# Designing a minibinder for FtsQ/DivIB

The target is the cell division protein FtsQ/DivIB from the Bacillus cereus group.

Target sequence: MLDKVTENQSKNSVPLIKQFKSNDESLLKNLIVELKKLPIGIQNTISEIQFSQAQNEKSQIILYTKDGFTVSSSITNFSKKMALYPSIIQNLDPKKYPVIHLEDAIYANENL

Starting binder: MKEEKSYEEHQIPFSEEDLEELLRKELNLPLATARDILKAVKRVRKKMPRSEEEEFVVFLGPNTVATIILRPSKGGEEFELELSFEELPQ

Computed backbone of the complex, before any changes:
Amino acid sequence: MLDKVTENQSKNSVPLIKQFKSNDESLLKNLIVELKKLPIGIQNTISEIQFSQAQNEKSQIILYTKDGFTVSSSITNFSKKMALYPSIIQNLDPKKYPVIHLEDAIYANENL
Amino acid sequence: MKEEKSYEEHQIPFSEEDLEELLRKELNLPLATARDILKAVKRVRKKMPRSEEEEFVVFLGPNTVATIILRPSKGGEEFELELSFEELPQ
């Protein structure tokens, strides 16, 4: 949990990572590894990351971006999938397709 | 997303294998493309408990998307599917 970047979040637009259940420390470590793989321009678009509360999807994350999108993804291969984010949003209207799902398929709709 | 190549409307059977084969035979899509569409359809269907239709976009490649509308069919066991493909500007 101690992350020097977190202490500078207000200046560098570092994403807030919400606390989760104590038995999820390996998930947090994996998420941080995946986040560090992202190009800095994509990292800077992420405002908040939450772990999903769904019982059957404990490795799911929900991200909110400064472009107004909500991104739902598993942590598995997150960096590779999220690297596509600029091309995905290039012509998407977040008022019509606000939710991007980075799963075994990549799609966007209105709802989580 | 105003220019669309074609629209196709099909009742979708519950079998994922039947839908995959239909997409490949009817649309002459590569297997990977048909499977990407099927995976997205399956996930959206799971979350359509009370909607009359769902509209969503599947990302099939760097510049290619499919816009899909799913509607429950009569009896609720089958779905109607509309598909349109478009290429996004670079």
């Amino acid at each position: 949990m101690l992350d020097k970047v977190t202490e500078n979040q207000s200046k560098n637009s570092v994403p807030l990572i919400k606390q989760f259940k104590s038995n999820d420390e390996s998930l947090l470590k994996n998420l941080i590894v995946e986040l560090k793989k992202l190009p800095i321009g994509i990292q800077n678009t992420i405002s908040e990351i939450q772990f999903s509360q769904a019982q059957n999807e404990k490795s799911q994350i929900i991200l909110y971006t400064k472009d107004g999108f909500t991104v739902s993804s598993s942590i598995t291969n997150f960096s590779k999938k999220m690297a596509l984010y600029p091309s995905i949003i290039q012509n998407l209207d977040p008022k019509k397709y606000p939710v991007i799902h980075l799963e075994d398929a990549i799609y966007a709709n209105e709802n989580l | 997303m105003k220019e669309e190549k074609s629209y196709e409307e099909h009742q979708i059977p519950f079998s994922e294998e039947d839908l995959e084969e239909l997409l490949r035979k009817e649309l002459n899509l590569p297997l990977a493309t048909a499977r990407d569409i099927l995976k997205a359809v399956k996930r959206v269907r799971k979350k359509m408990p009370r909607s009359e239709e769902e509209e969503f976009v599947v990302f099939l490649g760097p510049n290619t998307v499919a816009t899909i509308i799913l509607r429950p069919s009569k009896g609720g066991e089958e779905f109607e599917l509309e598909l349109s493909f478009e290429e996004l500007p670079q």

All structures and binding outcomes here are computed predictions, and none has been measured.

## 1. D36P/E55A/T67F

Is the D36P/E55A/T67F binder predicted to bind more or less avidly than the starting design?

Far less avidly, so the starting design remains the running best. In it, binder E55 on strand 2 forms a salt bridge with target K96 and a hydrogen bond to target Y97, while binder D36 and T67 only graze the target. The candidate has no reliable pose. Alanine cannot make those polar bonds and proline may disrupt helix 2, but no single replacement can be blamed.

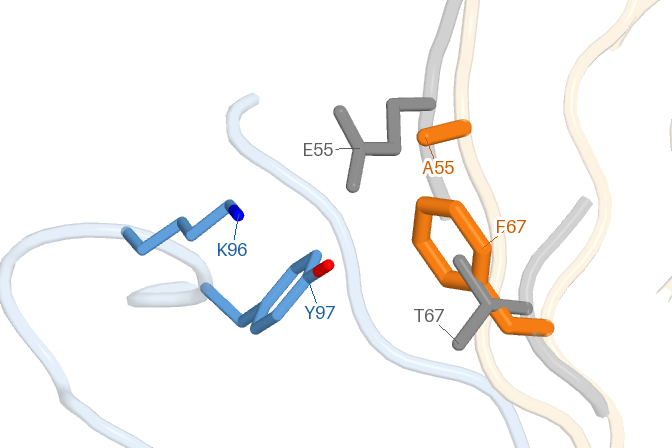
E55A and T67F are laid onto the earlier pose near target K96 and Y97, with old side chains gray, new ones orange and target residues blue. Dashes in these pictures mark polar contacts in a single prediction; the text counts only contacts that most of the models share.

## 2. K39N

True or false: would K39N boost the binder's predicted affinity?

True, predicted affinity goes up, and this candidate becomes the running best. Lysine and asparagine at this helix 2 position both rest against target D104, so the contacts do not explain the gain. The shorter, neutral side chain may simply fit better beside that loop.

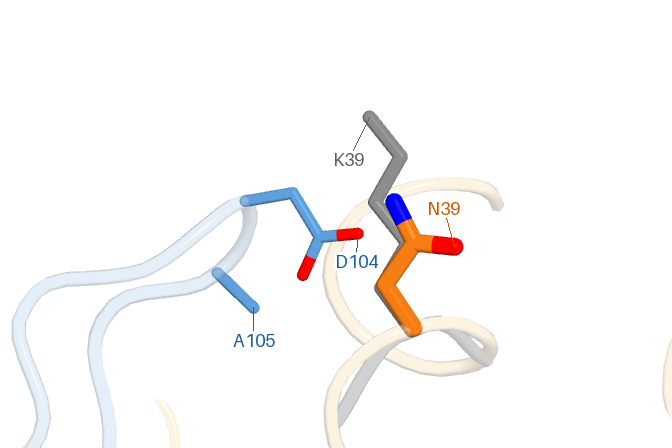
K39N is shown with target D104 and A105.

## 3. V57I

What binding outcome is expected of V57I relative to the running best?

Likely comparable, and it is not kept. On binder strand 2, either residue packs against target Y97 and forms a backbone hydrogen bond with target A108. Both are branched hydrophobic residues suited to strands, which may make them interchangeable here.

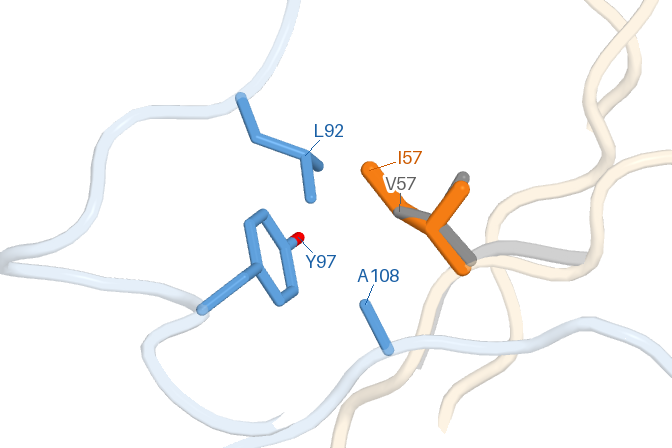
V57I is shown with target L92, Y97 and A108.

## 4. E17A

Does E17A improve predicted recognition of the target?

No, predicted recognition is about the same, and the running best stands. This position on binder helix 1 makes no lasting contact with the target as glutamate or alanine.

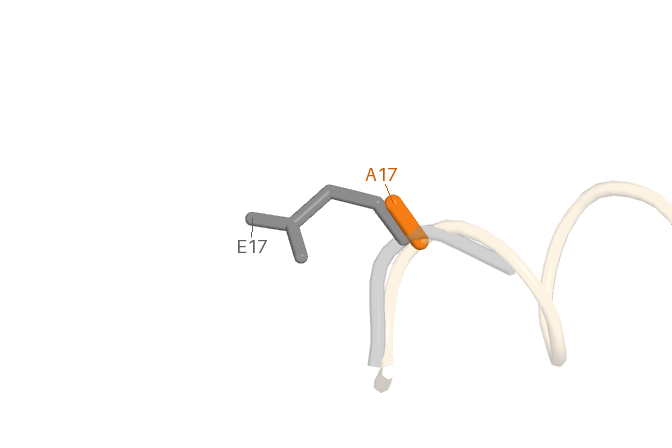
E17A is shown with no target residue close enough to draw.

## 5. A40I

Would the A40I candidate bind more or less avidly than the running best in the model?

Far less avidly, and it is dropped. Isoleucine on binder helix 2 still meets target Y107, as alanine does, but binder R43 and F59 lose that ring and binder N39 loses target D104. Binder D36 gains a contact with target A105. The added bulk probably crowds a close fit around the tyrosine.

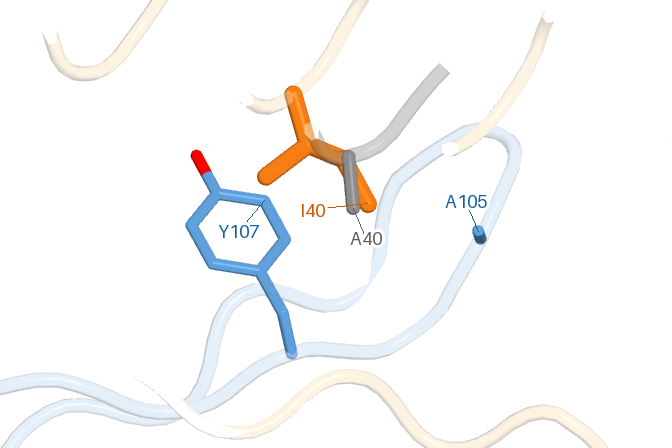
A40I is shown with target A105 and Y107.

## 6. A40D

True or false: is A40D expected to raise affinity?

False; predicted affinity falls sharply, and the running best stays. Binder A40 lies against target Y107, whereas aspartate yields no dependable pose. Burying a charge beside that ring is probably costly, and both replacements at this position suggest room for only a small side chain.

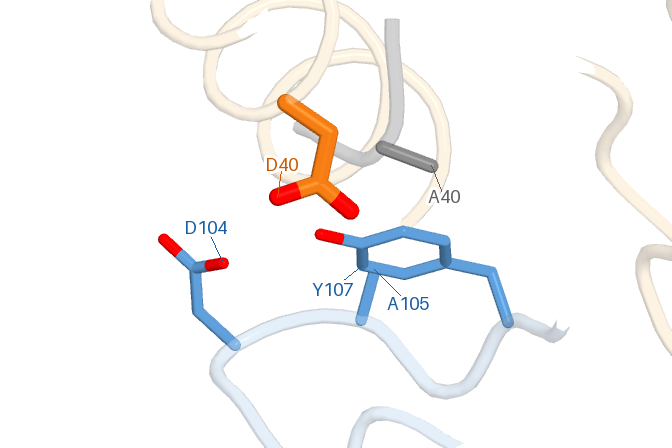
A40D is laid onto the earlier pose beside target D104, A105 and Y107.

## 7. E4K/V41A/V57I

How is E4K/V41A/V57I expected to compare with the running best?

Binding is likely similar, and none of these is carried forward. Binder positions 4, on strand 1, and 41, on helix 2, have no stable target contact before or after. Binder I57 again preserves valine's contacts with target Y97 and A108.

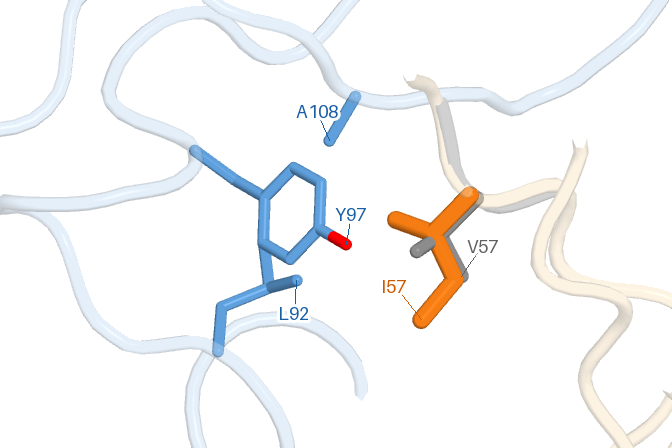
V57I is shown with target L92, Y97 and A108.

## 8. E54F

Does E54F confer better recognition in the model?

No, predicted recognition worsens, so it is discarded. Binder E54 on strand 2 brushes target N111, while phenylalanine finds no steady partner and the pose shifts. Binder A32, T33 and D36 gain contacts around target D104 and A105, but binder N39 leaves D104 and binder R43 loses its packing and salt bridge with target E103. The new contacts seem a poor exchange.

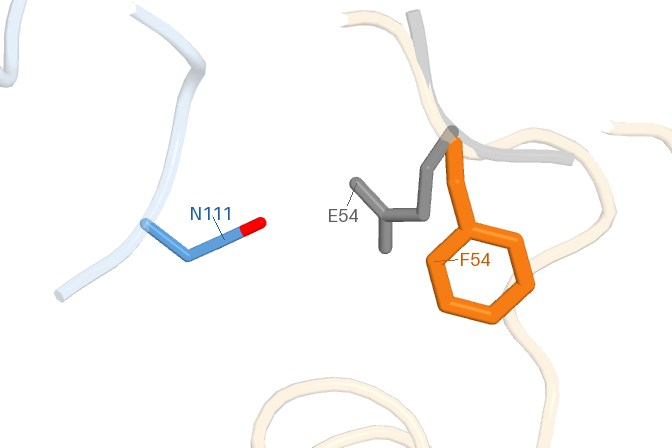
E54F is shown with target N111.

## 9. K47Q/E54Q/E55Q

Is K47Q/E54Q/E55Q predicted to bind more or less avidly than the running best?

Less avidly, and it is set aside. Binder position 47, on helix 2, trades packing on target L112 for a hydrogen bond to target Y107, and position 54 loses its light touch on target N111. Binder Q55 retains the hydrogen bond to target Y97 but, being neutral, cannot form the salt bridge with target K96. Which change matters is unresolved.

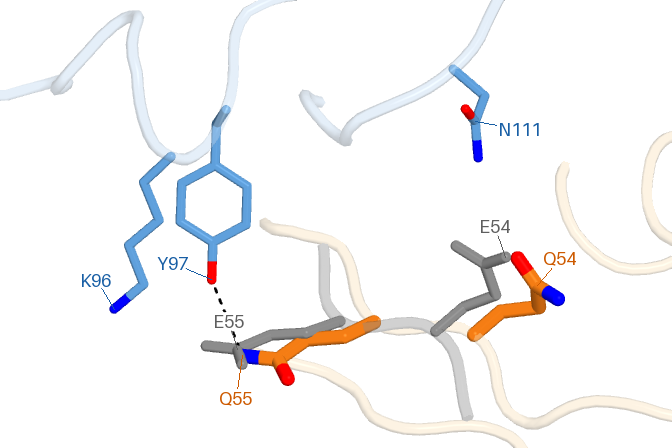
E55Q and E54Q are shown with target K96, Y97 and N111.

## 10. F56H

True or false: would F56H strengthen predicted binding?

False; predicted affinity drops steeply, and phenylalanine stays. Binder F56 on strand 2 packs against target N109, and with histidine the model finds no convincing pose. The position probably needs a hydrophobic side chain, which the more polar ring supplies poorly.

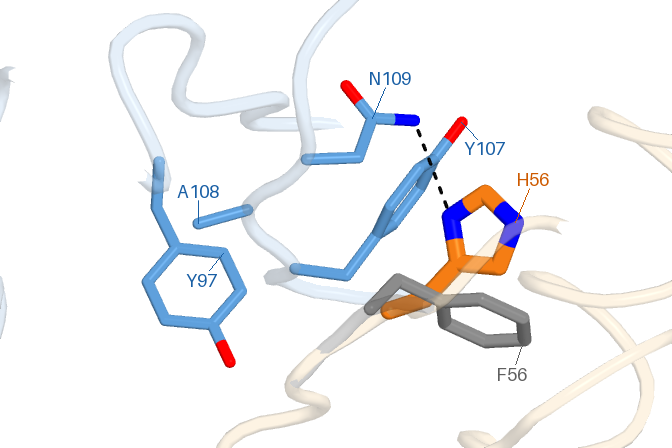
F56H is shown with target Y97, Y107, A108 and N109.

## 11. K47F

What is the expected effect of K47F on binding?

Binding is likely impaired, so the running best stands. Binder K47 lies against target L112, whereas phenylalanine only skims target Q55. Binder R43 also loses its salt bridge with target D104. A bulky, rigid ring may fit poorly here and disturb the neighboring helix 2 contacts.

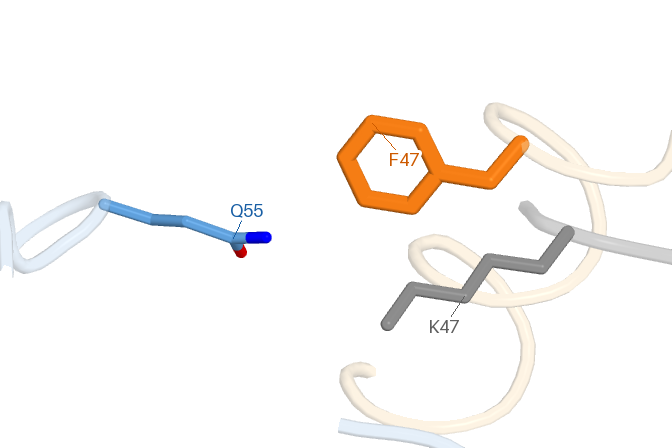
K47F is shown near target Q55, with the old binder laid onto the new pose.

## 12. T33D

Does T33D improve modelled recognition?

No, modelled recognition is essentially unaffected, and it is not adopted. Neither residue at this binder helix 2 position holds a contact with the target. Binder V57 gains packing on target A108, without evident benefit.

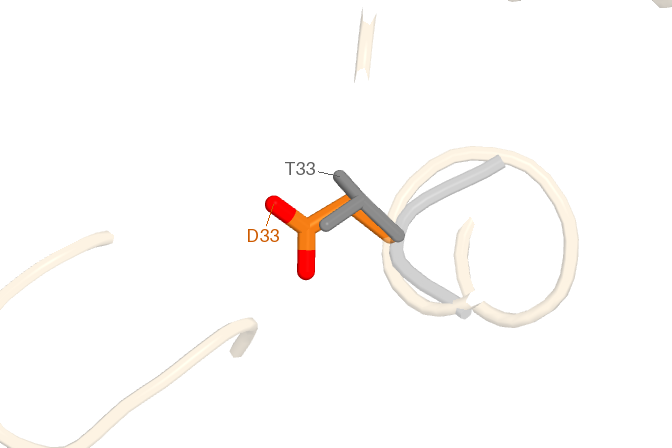
T33D is shown with no target residue close enough to draw.

## 13. F56L/F59Y/L88E

Should we expect F56L/F59Y/L88E to bind more or less avidly than the running best?

About equally avidly in the prediction, so it is not kept. Binder position 56 stays hydrophobic and packs on target Y107 in place of N109. Further along strand 2, binder Y59 keeps target I88 and I106, including the I106 backbone bond. It gives up target L92 and Y107 but packs on and hydrogen bonds to target S87.

In the binder's terminal loop, L88E loosens the contact with target N91, while binder V57 picks up target L92. Gains and losses may cancel.

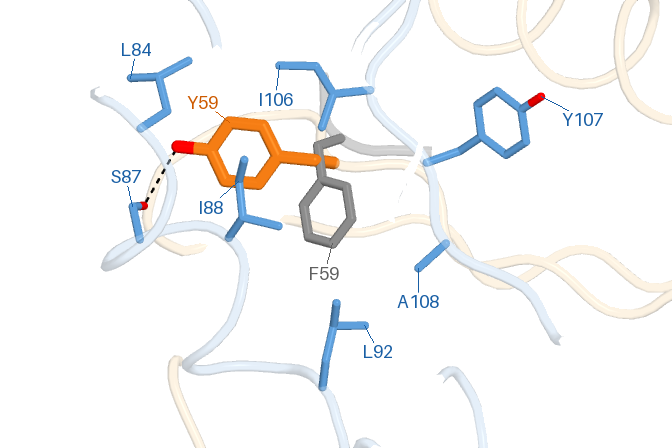
F59Y is shown with target L84, S87, I88, L92, I106, Y107 and A108.

## 14. K25E/D36S/V57I

True or false: would K25E/D36S/V57I boost predicted affinity?

True, predicted affinity rises, and all three replacements enter the running best. Binder position 25, on helix 1, has no steady target contact either way. Binder D36 grazes target D104 and A105, and serine grazes only A105. Binder I57 keeps valine's contacts and adds packing on target A108.

Removing a negative charge near target D104 might ease repulsion, but this is not tested separately. Since V57I alone makes little difference, the gain probably involves the other replacements or the combination.

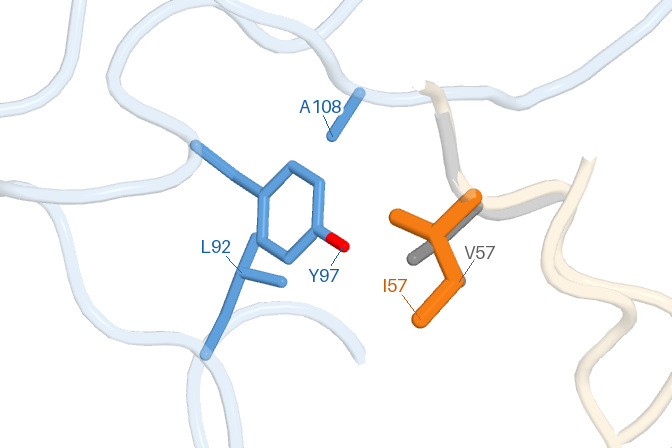
V57I is shown with target L92, Y97 and A108.

## 15. E82K

What binding outcome is expected for E82K?

Likely comparable to the running best, which stays. The charge reversal is on binder strand 4, where neither side chain steadily engages the target.

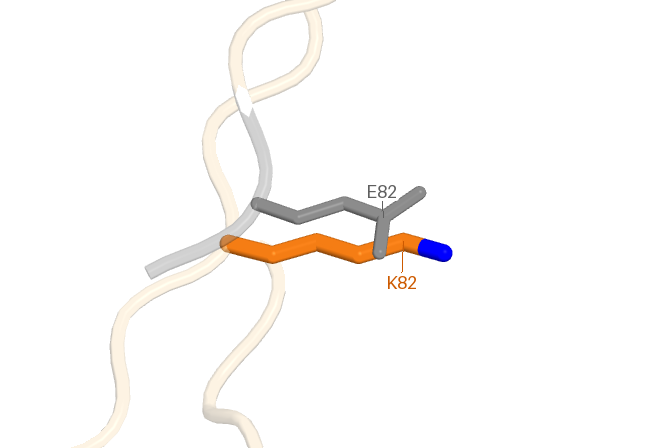
E82K is shown with no target residue close enough to draw.

## 16. Q90N

Does Q90N confer improved recognition in the prediction?

No, predicted recognition stays about level, and glutamine is retained. The binder's last residue, Q90, makes a hydrogen bond involving backbone with the target's own Q90, which asparagine only brushes. This terminal contact appears to contribute little.

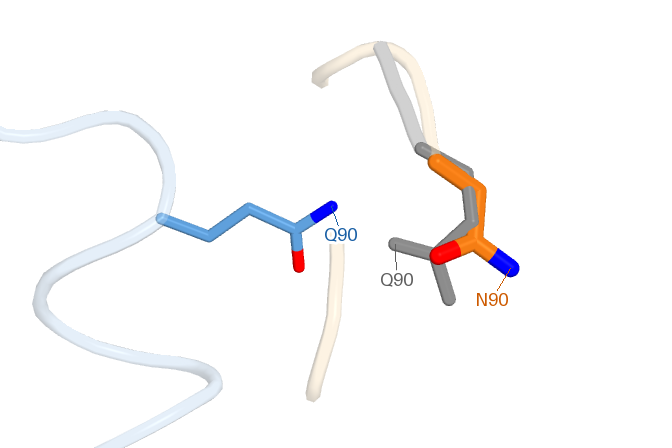
Binder Q90N is shown with target Q90.

## 17. K47A

Is the K47A candidate predicted to bind more or less avidly than the running best?

About equally avidly, and it is not carried forward. Binder K47 now forms a salt bridge with target E57 and packs on target L112, while alanine keeps only a faint touch on L112. The bridge from binder E55 to target K96 also disappears. These charge pairs seem dispensable here, suggesting that phenylalanine's earlier cost at position 47 comes from bulk more than lost charge.

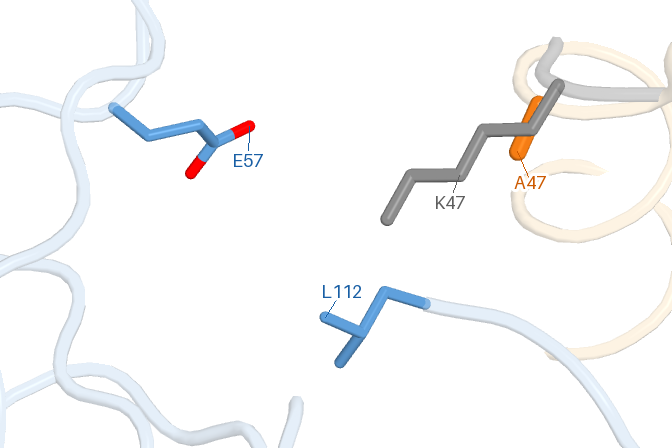
K47A is shown with target E57 and L112.

## 18. F59H

True or false: would F59H increase modelled affinity?

False; modelled affinity stays about level, and the running best stands. Binder H59 gives up phenylalanine's contacts with target L92 and Y107 and gains target S87. Like tyrosine, it preserves packing on target I88 and I106 and the backbone bond to I106, which may be why a polar ring is tolerated.

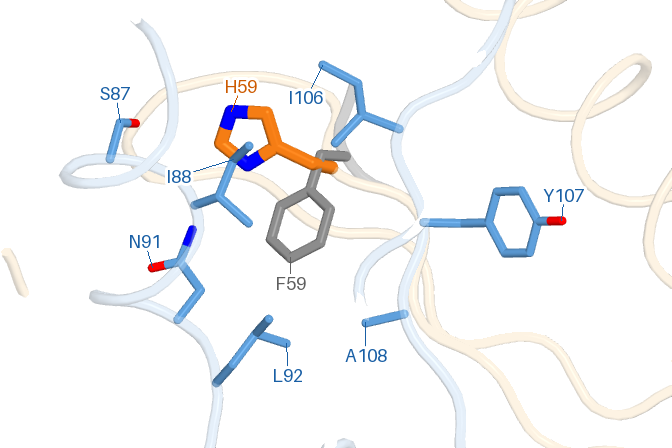
F59H is shown with target S87, I88, N91, L92, I106, Y107 and A108.

## What does this target want from a binder?

The best design overall is candidate 14, carrying K25E/D36S/K39N/V57I. It is predicted to bind better than the start, with a confidently modelled interface.

Final binder: MKEEKSYEEHQIPFSEEDLEELLREELNLPLATARSILNAVKRVRKKMPRSEEEEFIVFLGPNTVATIILRPSKGGEEFELELSFEELPQ

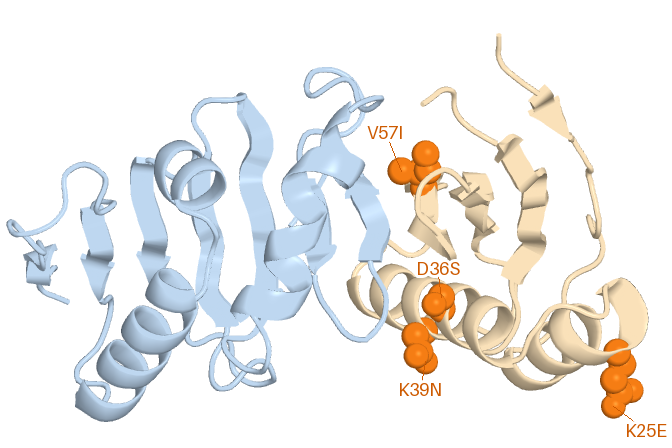
The final complex shows the target in pale blue, the binder in pale orange and side chains that differ from the start as orange spheres.

The predictions favor a binder strand paired with the target's, with backbone bonds from binder positions 57 and 59 to target A108 and I106. Valine or isoleucine suits position 57, against target Y97. Position 59 accepts several rings against target I88 and I106. Position 56, beside target Y107 and N109, appears to need a hydrophobic residue.

On binder helix 2, they favor a small alanine at 40, which joins R43 and V44 around target Y107. Asparagine is preferred to lysine at 39, and in the final design it hydrogen bonds to the backbone of target D104. Binder R43 forms salt bridges with target E103 and D104, though it is never itself replaced. The bridges from binder K47 and E55 and the hydrogen bond from binder Q90 look less essential.

The predictions argue against bulk or charge at binder position 40, histidine at 56, and phenylalanine at 47 or 54.